The target is an N-acetyltransferase from Streptomyces.

Target sequence: MIELRELTMDDAPALQRIYSGASLMYIERQALGIDEAVDLLTTTLTCARAVPRTRWAFGIAAGDDLLGMVRLRCRTERHASLSYLLREDSWGRGYATQAVADILRHAFTTTRIASISARHHPDNAASGRVLQKNEFIYWGIHNGWPLYGIHKPDAAP

Starting minibinder sequence: MSPKEIRKELKKILAKFPELKEEFNAIVDEFRGDDGSEEQRELLNRIAAHMLRYGVPLEERRKR

The two are predicted to dock like this:
């Protein structure tokens, strides 16, 4: 069972572990040193205080264990991109599917975001299944990567 | 429905819903690539079809 939570500066060592080794197989990012993890957290916390807030980065946590991150980044007031990363030893347990469901609920109930896009590495079929399980609709290929989208359900009066 | 028909129907819906028009334009601009490629045309057509499916229920709700 996982929960999404805000990150703190104390999470820097855990982020370093998440952004390392095989966990990076399908993302375009180098491993983080501790200073880079601190910089990432500093940016995350600054963005969380912004008005209006346009970036969310939540920790994917199992109790005190931080397993990964899930992010939303507004491209406009109503459209955001979604990405996530899980530590490799946490893969295959349904955690990504749950984390994406939780951030969609956050976006569609607490923000003005109405549309979310996500893409995944072409070799990461598991990520495609995570998106499909959360009812994302396949849009096509963008710069070689499968691209999906989802719209907020219309709120009935 | 053909891509041409989808664009025609979407244009009608976007005229009625300015926020949806702004959203559609932003998505198209974000994912714009080589305008001549078949891959790019298919991507944009799928985005348009997706937006049309979202917009038709909104239009039907207004008529009630």
């Amino acid at each position: 069972m996982i929960e999404l939570r805000e990150l703190t500066m104390d999470d820097a060592p855990a982020l370093q572990r998440i952004y390392s080794g095989a966990s990076l197989m399908y993302i375009e990012r180098q491993a983080l040193g501790i200073d880079e993890a601190v910089d990432l957290l500093t940016t995350t916390l600054t963005c969380a205080r912004a008005v209006p807030r346009t970036r969310w980065a939540f920790g994917i946590a199992a109790g005190d264990d931080l397993l990964g991150m899930v992010r939303l980044r507004c491209r406009t007031e109503r459209h955001a991109s979604l990405s996530y990363l899980l530590r490799e030893d946490s893969w295959g347990r349904g955690y990504a599917t749950q984390a994406v469901a939780d951030i969609l609920r956050h976006a569609f109930t607490t923000t003005r975001i109405a549309s979310i896009s996500a893409r995944h590495h072409p070799d990461n079929a598991a990520s495609g299944r995570v998106l499909q399980k959360n009812e994302f609709i396949y849009w096509g290929i963008h710069n070689g990567w499968p691209l999906y989208g989802i719209h907020k359900p219309d709120a009935a009066p | 429905m053909s891509p041409k028909e989808i664009r025609k129907e979407l244009k009608k819906i976007l005229a009625k819903f300015p926020e949806l028009k702004e959203e559609f334009n932003a998505i198209v601009d974000e994912f714009r690539g080589d305008d001549g490629s078949e891959e790019q045309r298919e991507l944009l057509n799928r985005i348009a079809a997706h937006m049309l499916r979202y917009g038709v229920p909104l239009e039907e709700r207004r008529k009630r």

All structures and outcomes here are computer predictions, and none comes from a measurement.

## Round 1: position 54

Y to T at position 54 of the binder ranks lower than the start, which remains the working design. Y54, in helix 3, rests against target H151, while the T54 variant cannot be placed reliably. Threonine is short and β-branched, so it may offer too little reach and suit the helix poorly.

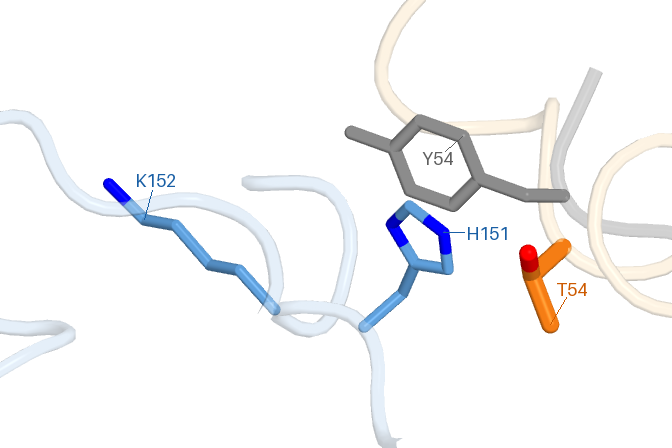
Y to T at position 54, overlaid on the earlier pose near target H151 and K152, with the old side chain gray, the new one orange and target residues blue. The close-ups each come from a single predicted structure, whose polar contacts are dashed; the description keeps to bonds found in a majority of the models.

## Round 2: position 50

H to Y at position 50 ranks higher and becomes the working design. In helix 3, H50 contacts target I137, W139 and H151, hydrogen bonding to the last. Y50 keeps these neighbours, reaches target G149 and I150, and hydrogen bonds to target S115 and the backbone of I150 and H151. The longer ring and its hydroxyl probably help by combining packing with polar contacts.

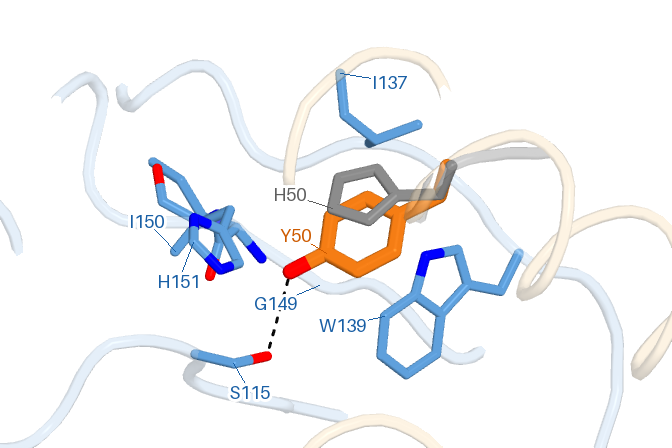
H to Y at position 50, with target S115, I137, W139 and G149 to H151.

## Round 3: position 26

With A to T at position 26, the design ranks far lower, so alanine stays. A26, in helix 2, lies against target T76 and H79, and the variant has no dependable pose. A branched side chain may crowd this close approach or strain the helix.

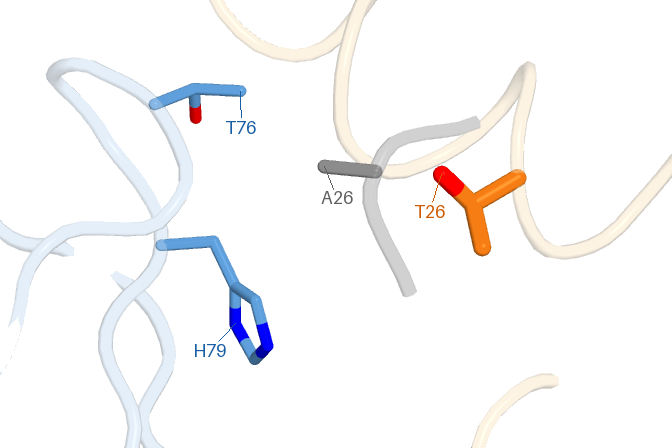
A to T at position 26, overlaid on the earlier pose beside target T76 and H79.

## Round 4: positions 46 and 58

R to K at position 46 and L to S at position 58 together rank far lower and are dropped. In helix 3, R46 lies against target W139 and L58 against target D154, but the variant's placement is uncertain. Lysine keeps the charge without arginine's flat guanidinium group, and serine gives up nonpolar bulk. Either loss could matter.

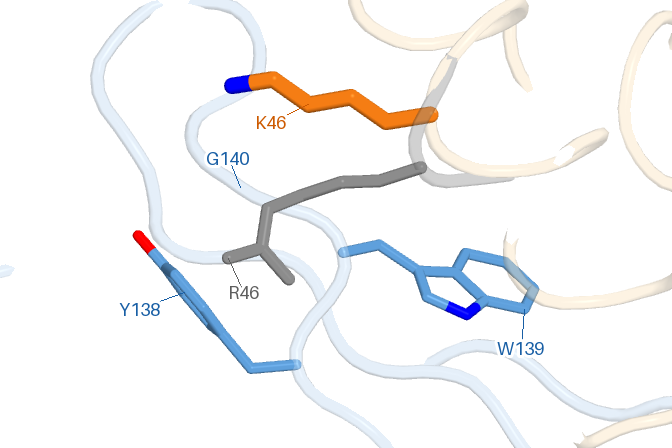
R to K at position 46, with target Y138, W139 and G140.

## Round 5: positions 19 and 31

E to P at position 19, paired with F to P at position 31, ranks far lower, and neither is kept. In helix 2, E19 touches target R78, while F31 covers target S117, W139, H142 and L147. No convincing complex emerges for the variant. Proline lacks the backbone NH that helices rely on, so the pair may distort helix 2 as well as remove contacts.

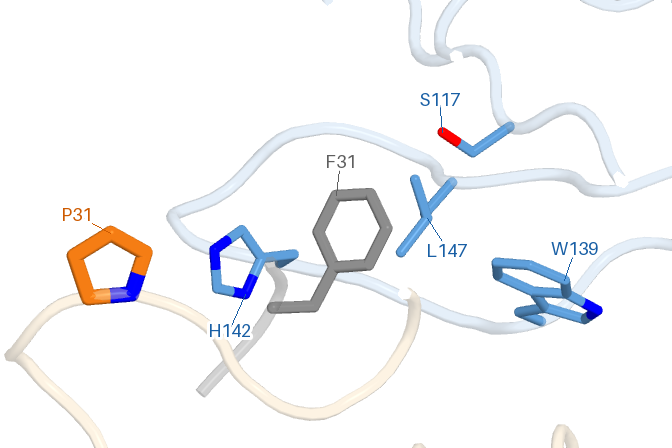
F to P at position 31, overlaid on the earlier pose with target S117, W139, H142 and L147.

## Round 6: position 55

G to L at position 55 ranks lower, leaving glycine in place. G55, in helix 3, only grazes target H151, and leucine finds no stable partner. Binder Y50 and Y54 gain contacts with target H151, but helix 2 loses contacts with target R78, T76 and H79. The added bulk may shift how the binder sits.

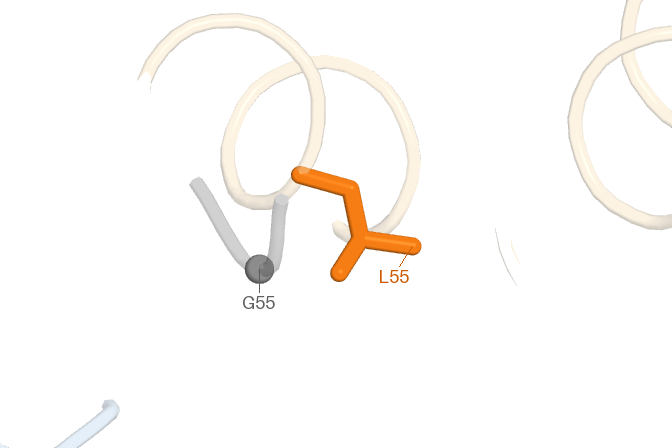
G to L at position 55, with the old binder overlaid on the new pose and no target residue near enough to draw.

## Round 7: position 54

Changing Y to F at position 54 gives a lower rank, so tyrosine is retained. Y54 now touches target I137 and hydrogen bonds through its backbone to target H151. F54 instead lies against target H151 and D154, and binder Y50 loses packing with target G149 and H151. The hydroxyl may influence where the ring settles, though no contact shows a direct role for it.

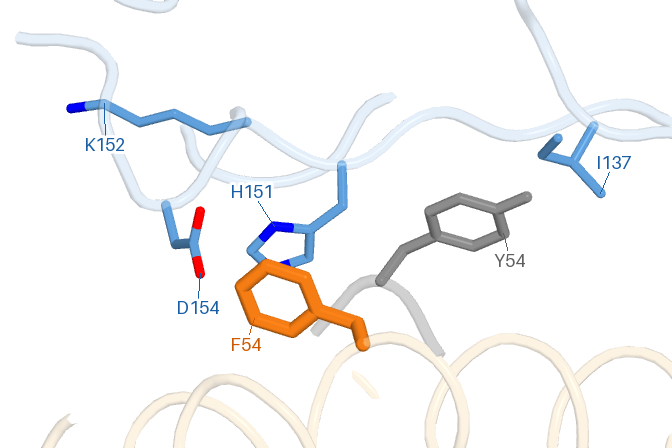
Y to F at position 54, with target I137, H151, K152 and D154.

## Round 8: position 23

E to K at position 23 ranks far lower and is discarded. E23, in helix 2, forms a salt bridge with target R78 and a hydrogen bond with target H151. The lysine variant has no reliable pose, plausibly because reversing the charge turns attraction to that arginine into repulsion.

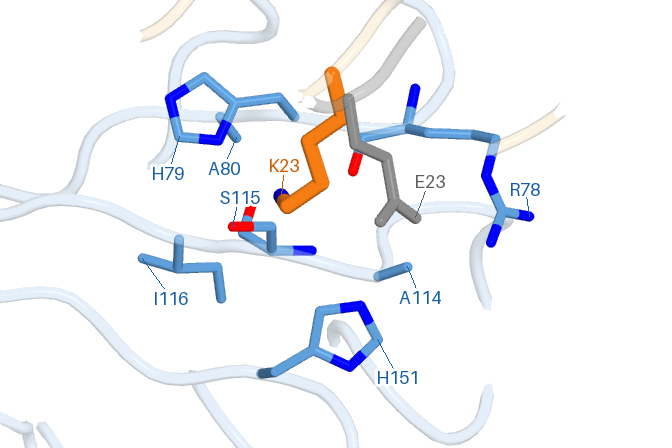
E to K at position 23, overlaid on the earlier pose among target residues including R78, S115 and H151.

## Round 9: position 30

The design ranks far lower with E to A at position 30, and glutamate stays. From helix 2, E30 makes a salt bridge with target R75 and hydrogen bonds with target H79 and S117. A methyl group can supply none of these, which likely explains why the variant's position becomes uncertain.

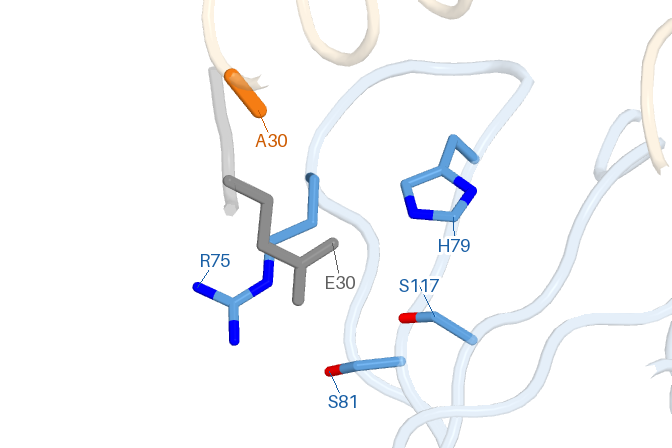
E to A at position 30, overlaid on the earlier pose with target R75, H79, S81 and S117.

## Round 10: position 27

I to A at position 27 ranks far lower and is not carried forward. I27 extends from helix 2 onto the rings of target H79 and W139, whereas the variant cannot be positioned with confidence. Alanine is probably too small to cover these surfaces.

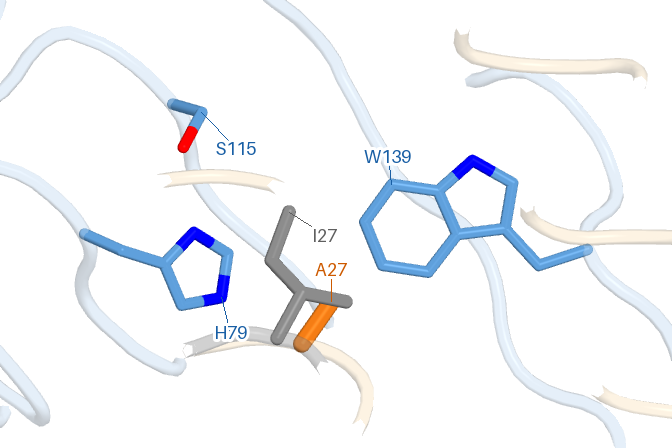
I to A at position 27, with target H79, S115 and W139.

## Round 11: position 43

L to V at position 43 ranks far lower, so the working design keeps leucine. L43, in helix 3, nestles among target W139, G140, H142 and L147. Valine yields no trustworthy pose. Although also hydrophobic, it is shorter and branches nearer the backbone, suggesting that reach and shape matter here.

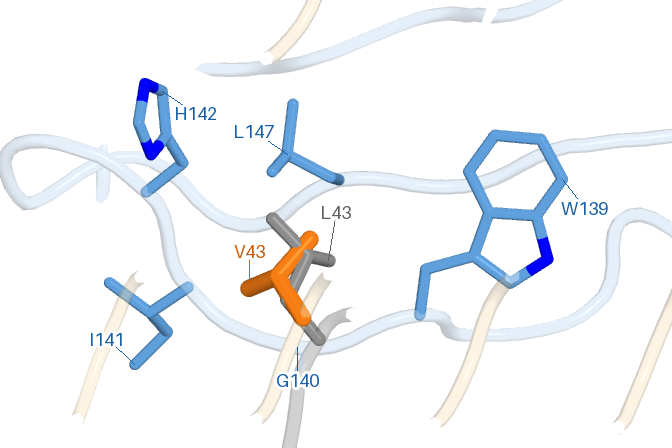
L to V at position 43, with target W139 to H142 and L147.

## Round 12: positions 51 and 57

Together, M to F at position 51 and P to K at position 57 rank higher, and both enter the working design. Neither old residue, both in helix 3, holds a steady target contact. F51 now meets target H151, while K57 has no lasting partner. Binder Y50, Y54 and R61 gain contacts as helix 2 loses some. The ring may improve packing, and removing proline may ease the helix, but this round cannot separate the two.

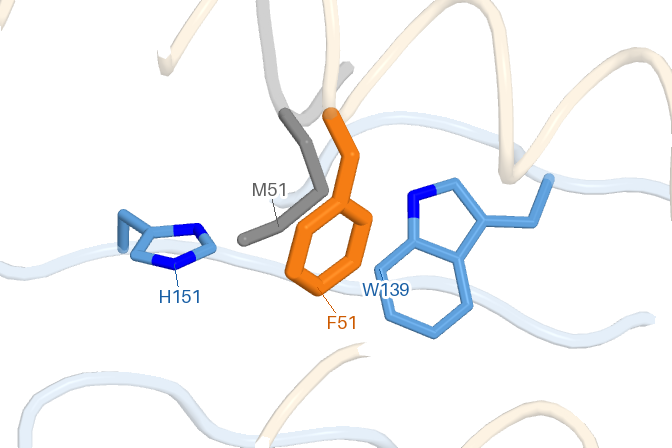
M to F at position 51, with target W139 and H151.

## Round 13: position 50

Y to S at position 50 ranks higher and is carried forward. Y50 lies against target I137, W139 and H151, hydrogen bonding to the last. S50 gives up some of that packing, but still touches target W139 and hydrogen bonds to both it and H151. Binder E23 also trades its hydrogen bond to target H151 for one to the backbone of target S115. With binder F51 alongside, a small polar residue may fit better than another ring.

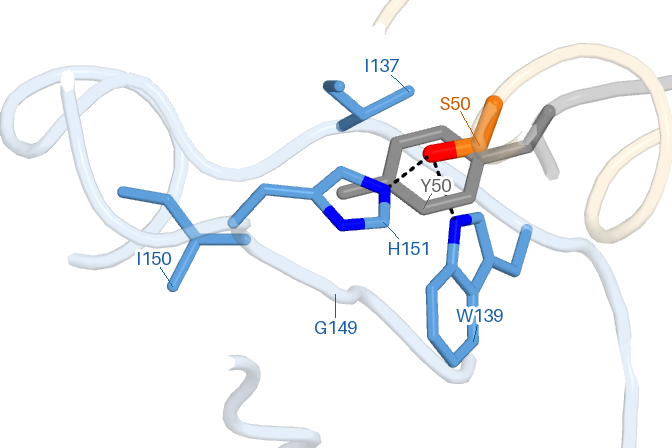
Y to S at position 50, with target I137, W139 and G149 to H151.

## Round 14: positions 31 and 54

Combining F to S at position 31 with Y to N at position 54 ranks lower, and both are set aside. S31 keeps the backbone hydrogen bond to target H142 but loses the ring's packing against target S117, H142 and L147. N54 touches target H151, as Y54 does. The lost packing is a plausible cause, though neither mutation is tested alone.

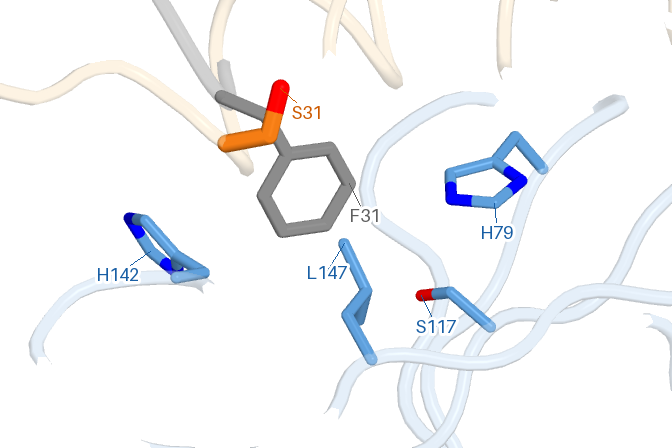
F to S at position 31, with target H79, S117, H142 and L147.

## Round 15: position 19

E to Q at position 19 ranks about level, and the working design is unchanged. E19 forms salt bridges with target R78 and R112. Neutral Q19 loses these but still rests against target R78, so the charge seems to add little, perhaps because water competes for it.

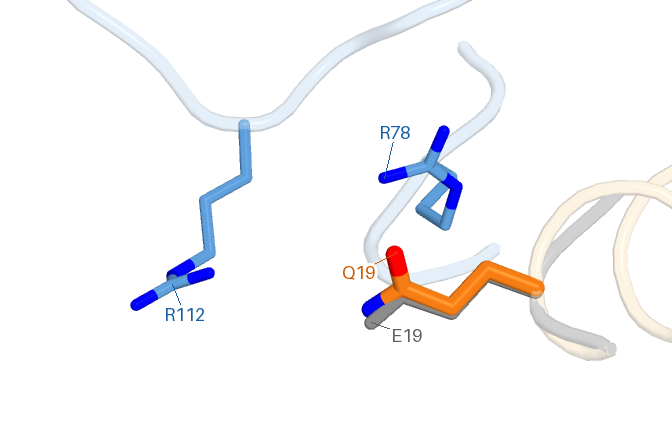
E to Q at position 19, with target R78 and R112.

## Round 16: positions 47 and 50

I to L at position 47 plus S to I at position 50 ranks far lower, and the pair is dropped. Both original helix 3 residues touch target W139, and S50 hydrogen bonds to target W139 and H151. The variant's pose is unresolved. Isoleucine cannot replace serine's hydroxyl, and leucine changes the packing shape, so either or both may be responsible.

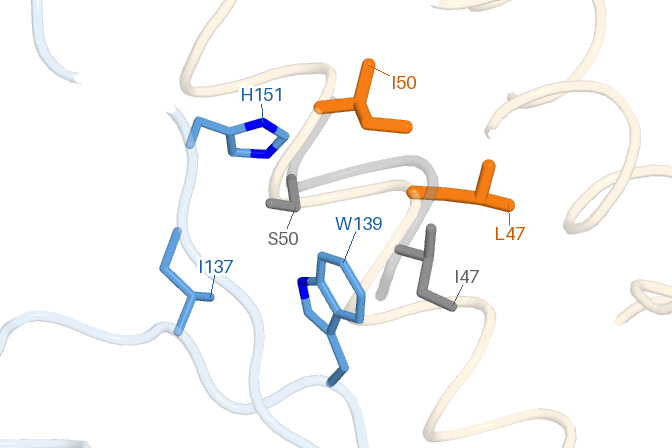
S to I at position 50 and I to L at position 47, overlaid on the earlier pose with target I137, W139 and H151.

## Round 17: positions 31 and 39

With F to S at position 31 and E to F at position 39, the design ranks far lower, and neither is adopted. S31 only brushes target H142 and L147, where F31 packs. In helix 3, F39 loses the contact E39 makes with target I141. The salt bridge from binder E30 to target R75 also disappears, as does the hydrogen bond from binder S50 to target W139. New contacts with target H142, N143 and L147 apparently do not compensate.

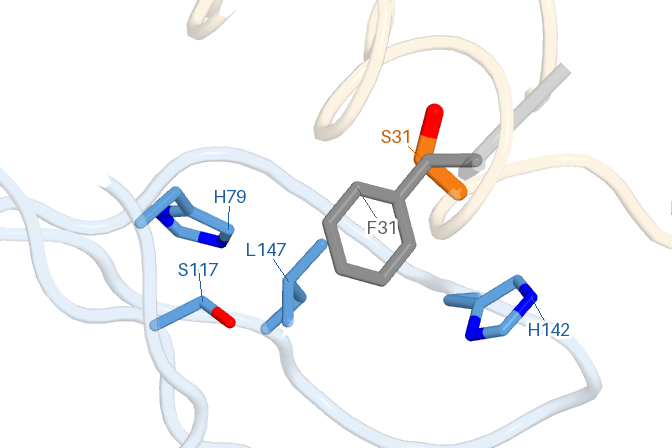
F to S at position 31, beside target H79, S117, H142 and L147.

## Round 18: position 51

F to V at position 51 ranks far lower, so phenylalanine remains. In the working design, F51 lies against target W139 and H151, whereas V51 only skims the histidine. Binder E19, E23 and F31 also lose contacts, though A26 and L43 gain some. This single mutation suggests that the site needs enough bulk to reach both target rings.

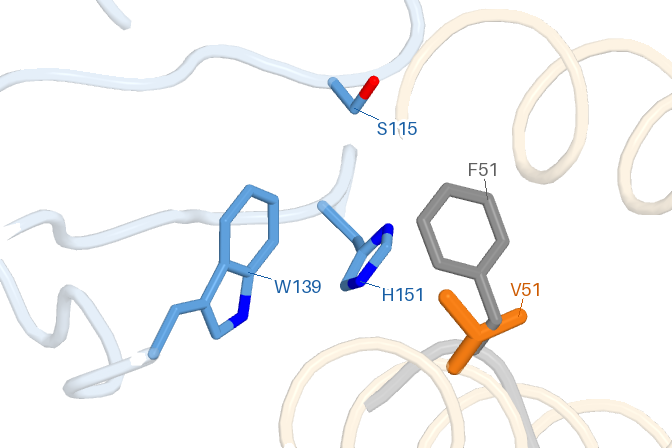
F to V at position 51, with target S115, W139 and H151.

## Round 19: positions 51 and 54

F to H at position 51 with Y to F at position 54 ranks far lower and is not kept. Their partners are unchanged: target W139 and H151 for position 51, and target H151 for position 54. These contacts do not explain the drop. Losses elsewhere may contribute, including the hydrogen bonds from binder S50 to target H151 and from the backbone of binder F31 to target H142.

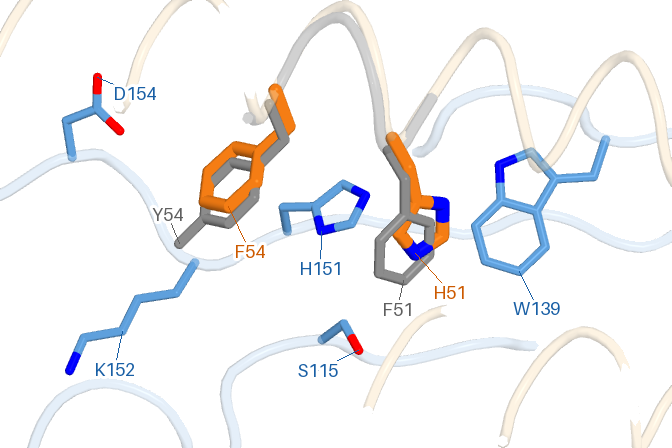
F to H at position 51 and Y to F at position 54, with target S115, W139, H151, K152 and D154.

## The final design and what the target favors

The best design overall carries H to S at position 50, M to F at position 51 and P to K at position 57. It ranks far higher than the start, and its interface is predicted with confidence.

Final sequence: MSPKEIRKELKKILAKFPELKEEFNAIVDEFRGDDGSEEQRELLNRIAASFLRYGVKLEERRKR

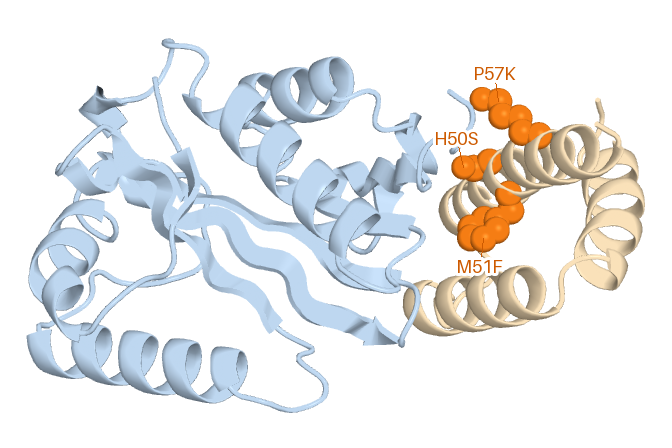
The whole final complex, with the target pale blue, the binder pale orange and side chains that differ from the start as orange spheres.

The predictions favor a binder that surrounds target W139 with well-fitted hydrophobic side chains: I27, L43, I47 and F51, flanked by R46. Next to F51, they favor a small hydrogen-bonding residue at position 50 to engage target W139 and H151, with tyrosine at 54. Binder F31 extends the packing to target H142 and L147, although the evidence for positions 31, 46 and 47 comes only from paired mutations.

On helix 2, the predictions favor acidic residues at 23 and 30, facing target R78 and R75, and alanine at 26. The charge at 19 appears optional. They disfavor shrinking positions 27, 43 or 51, reversing the charge at 23, removing the carboxylate at 30 and adding bulk at 26 or 55. Prolines in helix 2 and a nonpolar residue at 50 are probably also best avoided.